Redesigning a minibinder for a DUF4468 protein

The target is a DUF4468 domain-containing protein from Chitinophagaceae: MKHLILLLLPLAIYNEAAAQKKLKMDVIKESGDTIWSTSEQRIYIQAGGPKAVGDYLKTTVLKTKAGYSLGLEIQTGRTNTFTIGRGAAADIELIDGTIVTLQSNSDNASRISRLNYGCYIFAYYRVDAGAFKQLQASPVKMIRIHASIGNMDYQIREKFSEAIQEQLIRISQKE

The starting binder has 76 residues: MSEEEKKEEEEIKEASKLLEEVIKNKDDPEKYLEAVKKLQDFIRSAPNLRKKPLLLGFLFQDAGVSFESIFEVIRR

Modelled complex:
């Protein structure tokens, strides 16, 4: 009276392999240096209103000879401009309870969106070896961005929680 | 490699060369602006590269070129 044959679920194994294969890689070459980047992933989406663009967060991982960077494109429906200064933190809370803190590698200023319905900013954060291991090992629960106007918190839905992890896994397969 | 991937790689190589001209001329305001304009014009006509704003932003930041130049190109 044992139906253990029904416990063989190849779907879970297939899903993990397929998720890793979905990510695209971009290659940039110049004078013997190579820059790799993953496909961009929109990991936070909140619809806007009649006179406000929606909020979103897009991410990519980049690799150079100098190491890894996490790139963020942030759009907000607020019309107040803001900055993300060099050394400003990004706190990434993982589902496993770890908090990984990254530092911005530049001074960045937001730009007004088309029609003055909001603004957007690009920011890049260095990912050292320790952060790389931690971010690769667990899905993301929440991201906190430290900006001139205060902290911006992004709760990451389950369906987007693996995006950064998958980007890091994929980019690590280069070299 | 697909034909689309070859075209994308060619766009990236050309953008890299144009960016090197920007870097080379960073201390000459007239040549710098001309080099930035050439890079902007190329990116506008590069359908694959225009779809990668975060990569473009990274390249410009690495070269010391302001994000204003990239915002102008990618707003369209």
């Amino acid at each position: 009276m044992k139906h253990l044959i029904l416990l063989l679920l190849p779907l879970a194994i297939y899903n993990e392999a397929a998720a890793q294969k979905k990510l695209k890689m971009d290659v940039i070459k110049e004078s013997g240096d190579t820059i790799w980047s993953t496909s961009e992933q929109r990991i936070y989406i909140q619809a806007g209103g009649p006179k406000a663009v929606g909020d979103y967060l897009k991410t990519t991982v980049l690799k150079t000879k100098a190491g890894y960077s996490l790139g963020l494109e942030i759009q907000t429906g607020r019309t107040n401009t803001f900055t993300i200064g060099r050394g400003a933190a990004a706190d990434i809370e993982l589902i496993d309870g770890t908090i990984v803190t990254l530092q911005s590698n530049s001074d960045n200023a937001s730009r007004i969106s088309r029609l003055n319905y909001g603004c957007y900013i690009f920011a890049y954060y260095r990912v050292d070896a320790g952060a790389f291991k931690q971010l690769q090992a667990s899905p993301v629960k929440m991201i906190r961005i430290h900006a001139s106007i205060g902290n911006m918190d992004y709760q990451i839905r389950e369906k987007f929680s693996e995006a950064i992890q998958e980007q890091l896994i994929r980019i690590s397969q280069k070299e | 490699m697909s034909e689309e991937e070859k075209k994308e790689e060619e766009e990236i190589k050309e953008a890299s060369k144009l960016l090197e001209e920007v870097i080379k001329n960073k201390d000459d305001p007239e040549k710098y602006l001309e080099a930035v304009k050439k890079l902007q014009d190329f990116i506008r006509s590069a359908p694959n590269l225009r779809k990668k704003p975060l990569l473009l932003g990274f390249l410009f930041q690495d070269a010391g070129v302001s994000f204003e130049s990239i915002f102008e190109v990618i707003r369209r």

The binder meets the target mainly through its third and fourth helices. The site is a set of strands carrying the aromatic residues Tyr120, Phe122 and Tyr124, charged ones such as Lys58, Glu73 and Arg111, and nearby loops bearing Glu40 and Arg114. Every structure and binding change here comes from computation, and none has been observed experimentally. Each design makes replacements in the template, the best binder so far.

1. Binder Pro53 rests against target Glu40 and Phe122, while binder Arg76 sits near the like charge of target Arg114. Do Pro53Ser and Arg76Gln favour or disfavour the predicted complex? They favour it, and this design becomes the template. Ser53 keeps the Phe122 contact and hydrogen bonds to target Glu40, Lys58 and Glu73, and the backbone of binder Leu55 also bonds to Glu40. Gln76 has no steady partner. Serine offers a hydroxyl and a backbone NH that proline lacks, and glutamine removes a possible repulsion, so either replacement could be responsible.

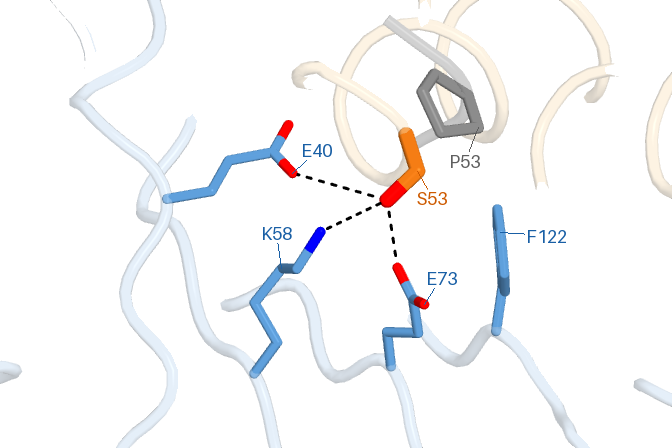
Pro53Ser beside target Glu40, Lys58, Glu73 and Phe122, with the old side chain gray, the new one orange and target residues blue. In every panel, a dashed line is a polar contact in that particular model; the description keeps to bonds found in a majority of the models.

2. In the template, binder Phe71 only grazes target Tyr120, and binder Glu72 lies against target Arg114. What is expected of Phe71Val with Glu72Trp? Binding is likely much impaired. The new residues touch the same partners, but the hydrogen bonds from binder Ser53 to target Lys58 and from binder Leu55 to target Glu40 disappear. Losing an aromatic ring could matter, as could losing an acid beside arginine.

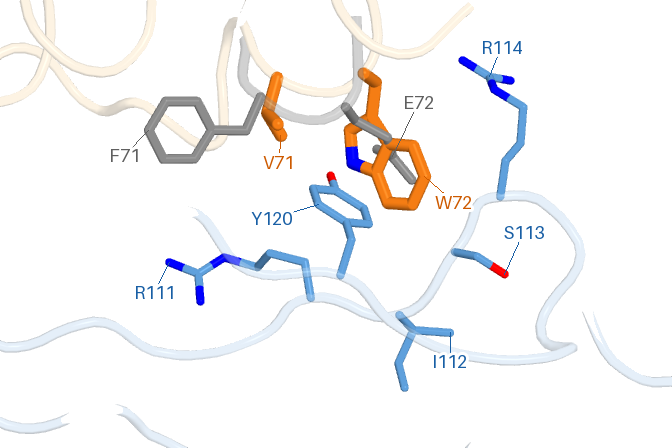
Phe71Val and Glu72Trp with target Arg111, Ser113, Arg114 and Tyr120.

3. Glu5, in the binder's first helix, has no lasting contact with the target. Does Glu5Trp hurt predicted binding? Yes, badly. Trp5 reaches target Lys24, but the binder shifts, losing the same two hydrogen bonds as in the previous design and another from its Arg75 to target Gln75. The new contact seems to come at the expense of a better seating.

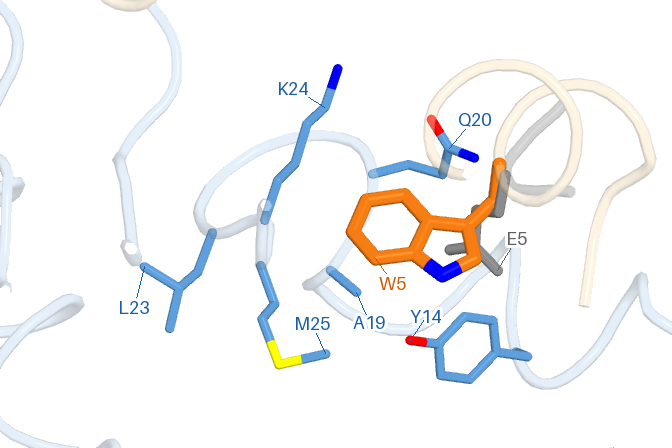
An overlay of Glu5Trp near target Leu23, Lys24 and Met25.

4. Binder Leu59, in the third helix, leans on target Val27. Is Leu59Phe a predicted gain, a loss or neutral? A large loss, with no reliable placement of the binder on the target. Both side chains are hydrophobic, so the problem may be shape: a broad, rigid ring may not fit where leucine does.

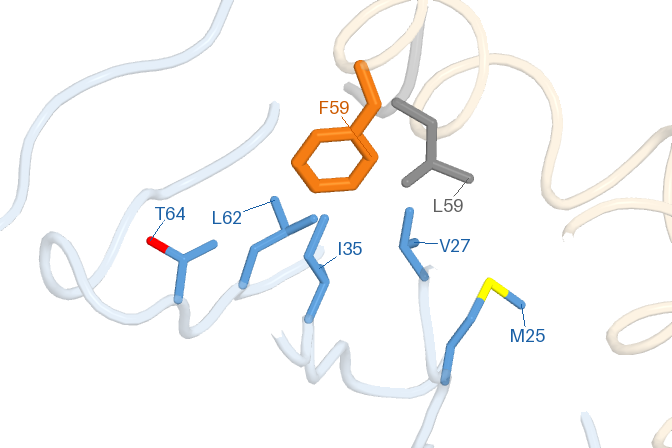
An overlay of Leu59Phe near target Met25, Val27 and Ile35.

5. Binder Glu9 has no steady target partner. Binder Leu54 nestles among target Glu40, Lys58, Thr59, Thr60, Gly71, Leu72, Glu73 and Tyr124, and its backbone hydrogen bonds to Glu40 and Tyr124. Do Glu9Gln and Leu54Ala raise the computed affinity? No, it falls sharply, and the model settles on no convincing complex. Alanine would leave much of that pocket empty, although the replacement at position 9 may also contribute.

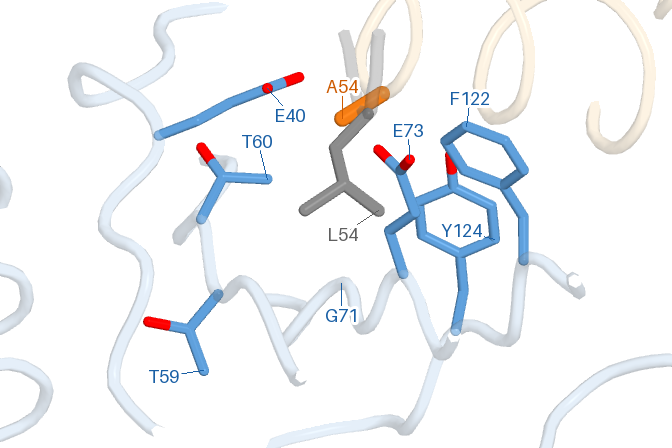
Leu54Ala among target Glu40, Thr60, Gly71, Glu73, Phe122 and Tyr124.

6. Glu9Met trades that same unpartnered binder acid for a flexible, nonpolar side chain. Is complex formation predicted to be favoured or disfavoured? It is strongly disfavoured, and the binder's position becomes uncertain. The contacts do not explain this. Since position 9 is sensitive by itself, the previous result cannot be pinned on Leu54Ala alone.

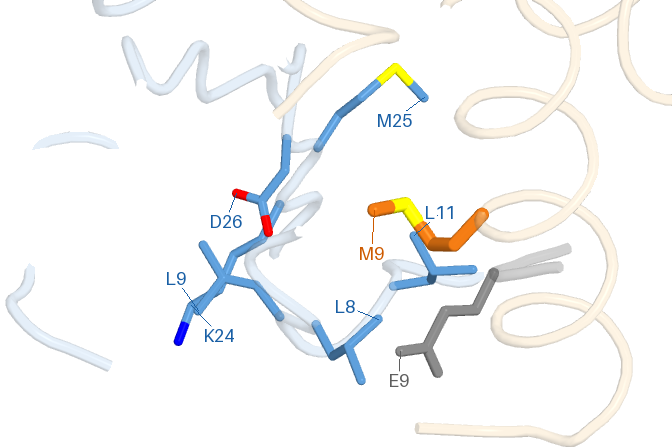
An overlay of Glu9Met near target Lys24, Met25 and Asp26.

7. Binder Gln61 hydrogen bonds to target Asn105 and Ser106. How is Gln61Ile expected to compare with the template? It likely binds far less well, and no dependable arrangement emerges. Isoleucine has no amide with which to make those bonds, so it would probably leave a polar patch of the target unsatisfied.

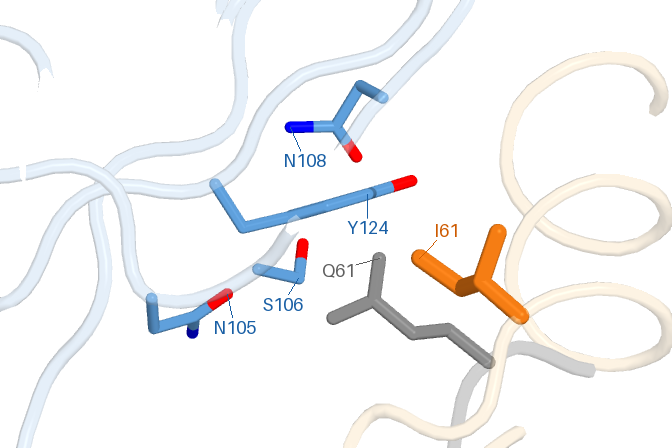
An overlay of Gln61Ile near target Asn105, Ser106, Asn108 and Tyr124.

8. Binder Lys52 touches target Met25, Leu54 fills its pocket beside target Thr60 and Tyr124, and Glu68 forms a salt bridge with target Arg111. Do Lys52Trp, Leu54Tyr and Glu68Gln together harm modelled binding? Yes, severely, leaving no trustworthy complex to inspect. Tyrosine may crowd the pocket, tryptophan adds bulk nearby, and glutamine gives up the bridging charge. Their effects cannot be separated.

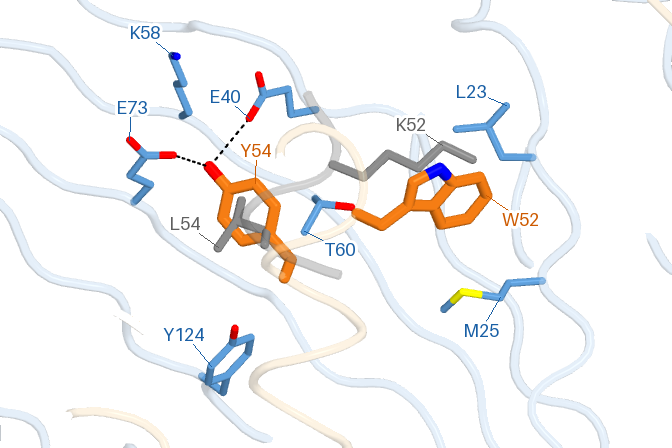
Leu54Tyr and Lys52Trp with target Met25, Glu40, Thr60, Glu73 and Tyr124.

9. Leu54His changes only the binder's pocket residue, which lies against target Thr60, Gly71, Tyr124 and their neighbours. Does the model call it a gain, a loss or neutral? A heavy loss, with the binder no longer clearly docked. Histidine is flat and polar where leucine is branched and nonpolar. Together with the alanine and tyrosine designs, this suggests a pocket particular about both shape and chemistry, though only histidine is tested alone.

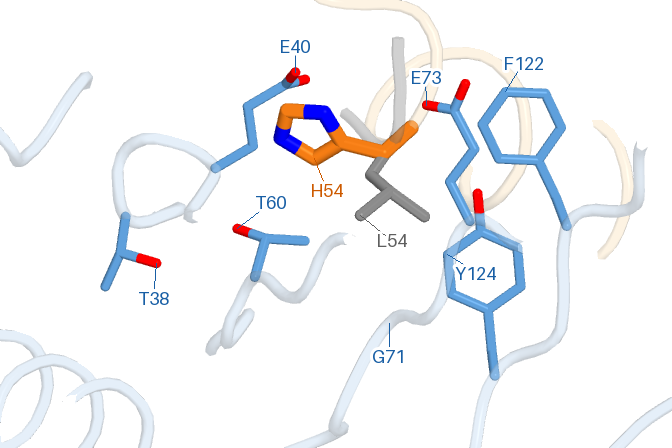
Leu54His among target Glu40, Thr60, Gly71, Glu73, Phe122 and Tyr124.

10. Phe71Trp enlarges the binder ring that brushes target Tyr120. Does it improve predicted affinity? No, it greatly reduces it, and the docking is unresolved. The double ring may be too wide for this spot. The earlier design with the smaller valine also fares poorly, though it carries a second replacement.

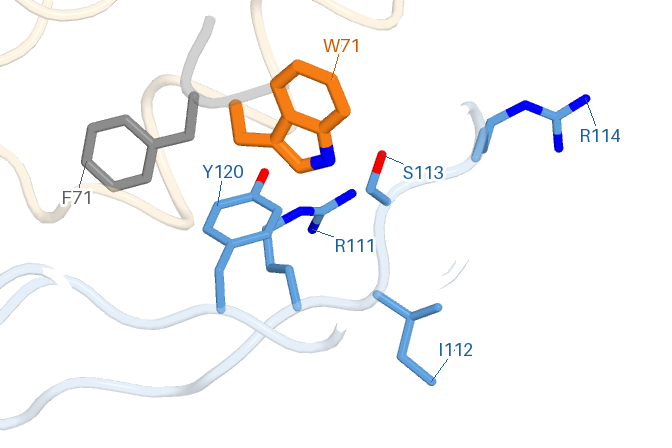
An overlay of Phe71Trp near target Arg111, Ile112, Ser113 and Tyr120.

11. Gln61Phe puts an aromatic ring where the binder's amide bonds to target Asn105 and Ser106. Does the model favour or disfavour this complex? It strongly disfavours it and finds no credible way to seat the binder. Two differently shaped hydrophobic residues now give the same result, which points to the lost hydrogen bonding as the common cause.

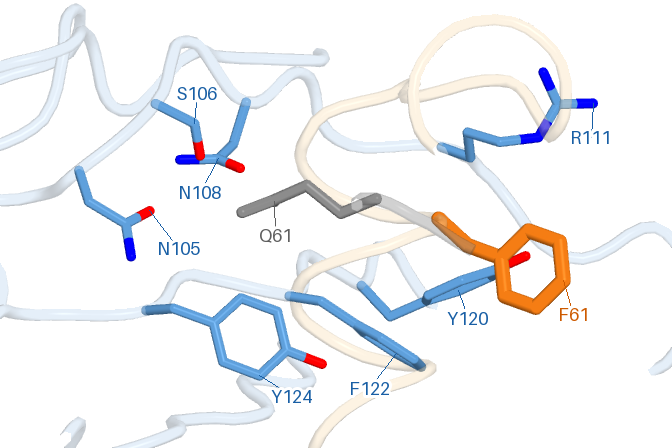
An overlay of Gln61Phe near target Asn105, Ser106 and Tyr124.

12. Binder Ser2 has no steady target contact, and Glu72 lies against target Arg114. Binder Phe58 covers target Ile35, Leu62, Thr64 and Tyr124, with a backbone hydrogen bond to Tyr124. What is the expected outcome of Ser2Lys, Phe58Trp and Glu72Arg? Binding is likely far weaker, and the structure of the complex is in doubt. Tryptophan might overfill the hydrophobic patch, and Arg72 would face another positive charge, but no single replacement can be blamed.

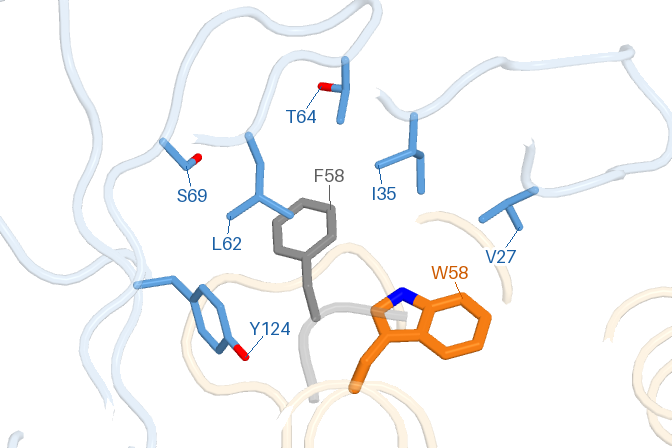
An overlay of Phe58Trp near target Ile35, Leu62, Thr64 and Tyr124.

13. Binder Gly57, in the third helix, makes only glancing contact with target Phe122 and Tyr124. Does Gly57Ser hurt predicted binding? No, it helps, and this design is the new template. Ser57 sits against Phe122, binder Phe67 now reaches that ring too, and binder Phe71 gains contact with target Ile112 and Ser113. Binder Arg75 loses its bond to target Gln75. A small side chain plausibly fills a gap left by glycine, and it may also steady the helix.

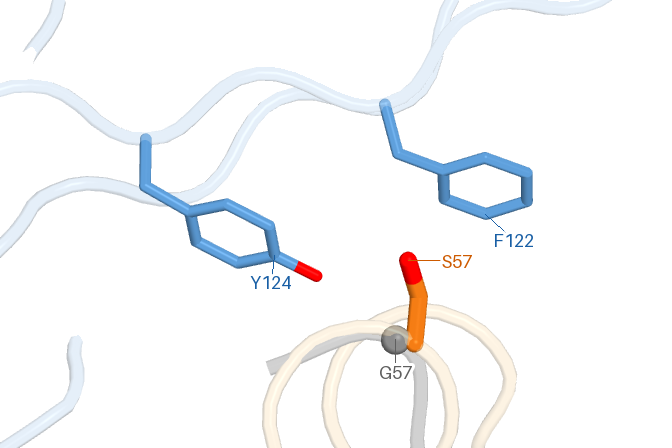
Gly57Ser beside target Phe122 and Tyr124.

14. In this template, binder Glu72 has no lasting target contact. Is the shorter acid of Glu72Asp a computed gain, a loss or neutral? Neutral, so the template keeps glutamate. Asp72 does form a salt bridge with target Arg114. The attraction may be offset by the cost of giving up water and by aspartate's poorer fit to a helix.

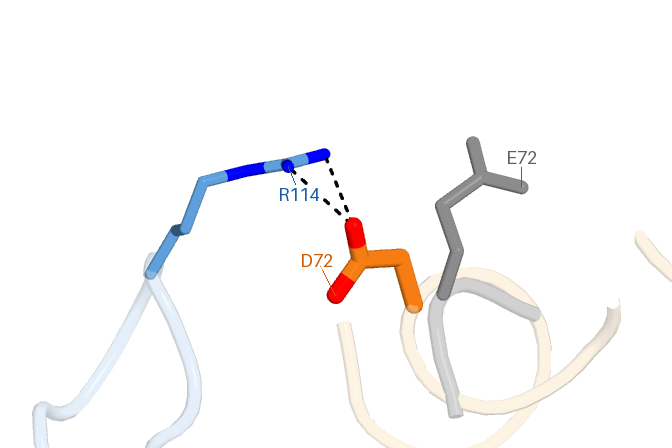
Glu72Asp beside target Arg114.

15. Binder Asn48 has no steady target partner, Glu68 forms its salt bridge with target Arg111, and Phe71 now lies against target Arg111, Ile112, Ser113 and Tyr120. Do Asn48His, Glu68Asp and Phe71Tyr increase modelled affinity? Yes, it improves, and all three enter the template. Asp68 keeps the salt bridge and adds a hydrogen bond to Tyr120. Tyr71 rests on Tyr120 and Phe122 and hydrogen bonds to target Tyr56 and Glu73, while His48 still has no partner. Binder Arg75 trades its contacts with Glu73 and Tyr120 for a bond to target Gln75, and binder Glu72 bonds to target Ser113. Tyrosine keeps a single ring, unlike valine or tryptophan, and adds a hydroxyl that seems to suit these polar neighbours. Still, the credit belongs to the three replacements as a group.

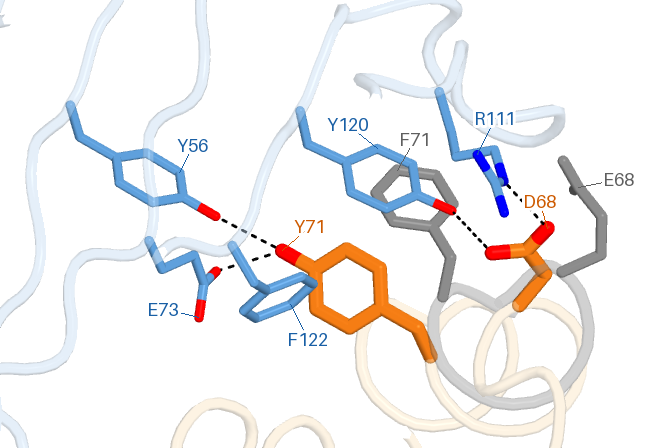
An overlay of Phe71Tyr and Glu68Asp with target Tyr56, Glu73, Arg111, Tyr120 and Phe122.

16. Ser69, in the binder's fourth helix, makes no steady contact with the target. Is complex formation predicted to be favoured or disfavoured by Ser69Val? It is disfavoured, and the template keeps serine. Val69 has no target partner either, so the contacts offer no explanation. Valine's branching may sit poorly in the helix.

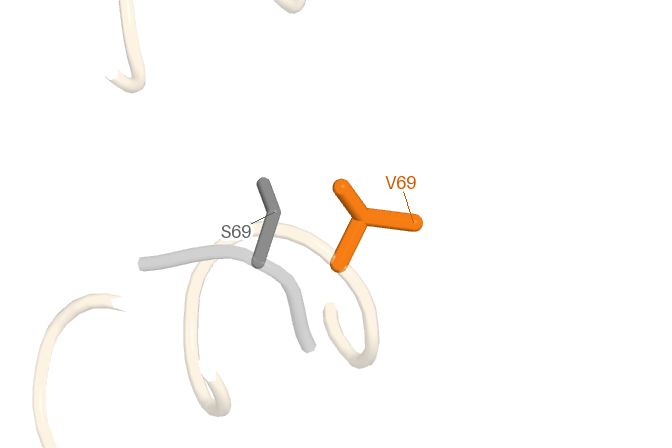
Ser69Val on the binder, with no target residue close enough to draw.

The best binder is design 15, which carries Asn48His, Pro53Ser, Gly57Ser, Glu68Asp, Phe71Tyr and Arg76Gln. It is predicted to bind far better than the starting design, and its interface is modelled with confidence: MSEEEKKEEEEIKEASKLLEEVIKNKDDPEKYLEAVKKLQDFIRSAPHLRKKSLLLSFLFQDAGVSFDSIYEVIRQ

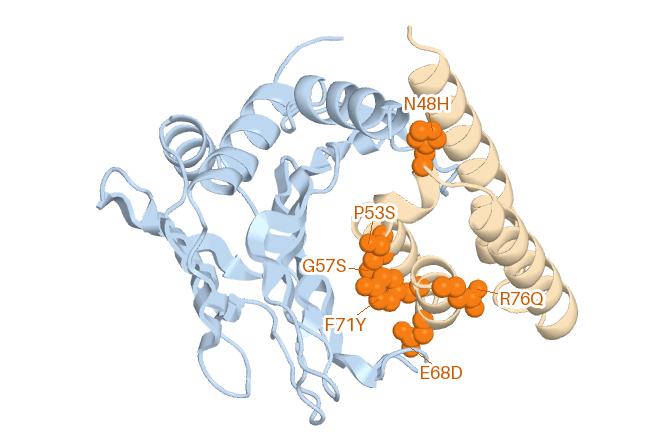
The final complex, with the target pale blue, the binder pale orange and side chains that differ from the start as orange spheres.

What does this target want from a binder? The predictions favour a closely fitted hydrophobic centre on the third helix: Leu54 in the pocket by target Thr60 and Gly71, Phe58 over target Ile35 and Leu62, and Leu59 near target Met25. Around it they favour polar side chains with hydrogen-bonding partners. Binder Ser53 meets target Glu40, Lys58 and Glu73, the small Ser57 sits against target Phe122 and bonds to Tyr124 in the final model, and Gln61 bonds to target Ser106.

On the fourth helix, the favoured design has an acid at position 68 facing target Arg111 and a tyrosine at 71 reaching target Tyr56 and Glu73. Either acid serves at 72, near target Arg114, and position 76 is uncharged. Of the retained replacements, only Gly57Ser is tested alone.

The predictions argue against histidine at binder position 54, larger rings at 59 or 71, and hydrophobic residues at 61. They also favour keeping binder Glu5, Glu9 and Ser69, where replacements weaken computed binding even though the original residues have no steady contact with the target.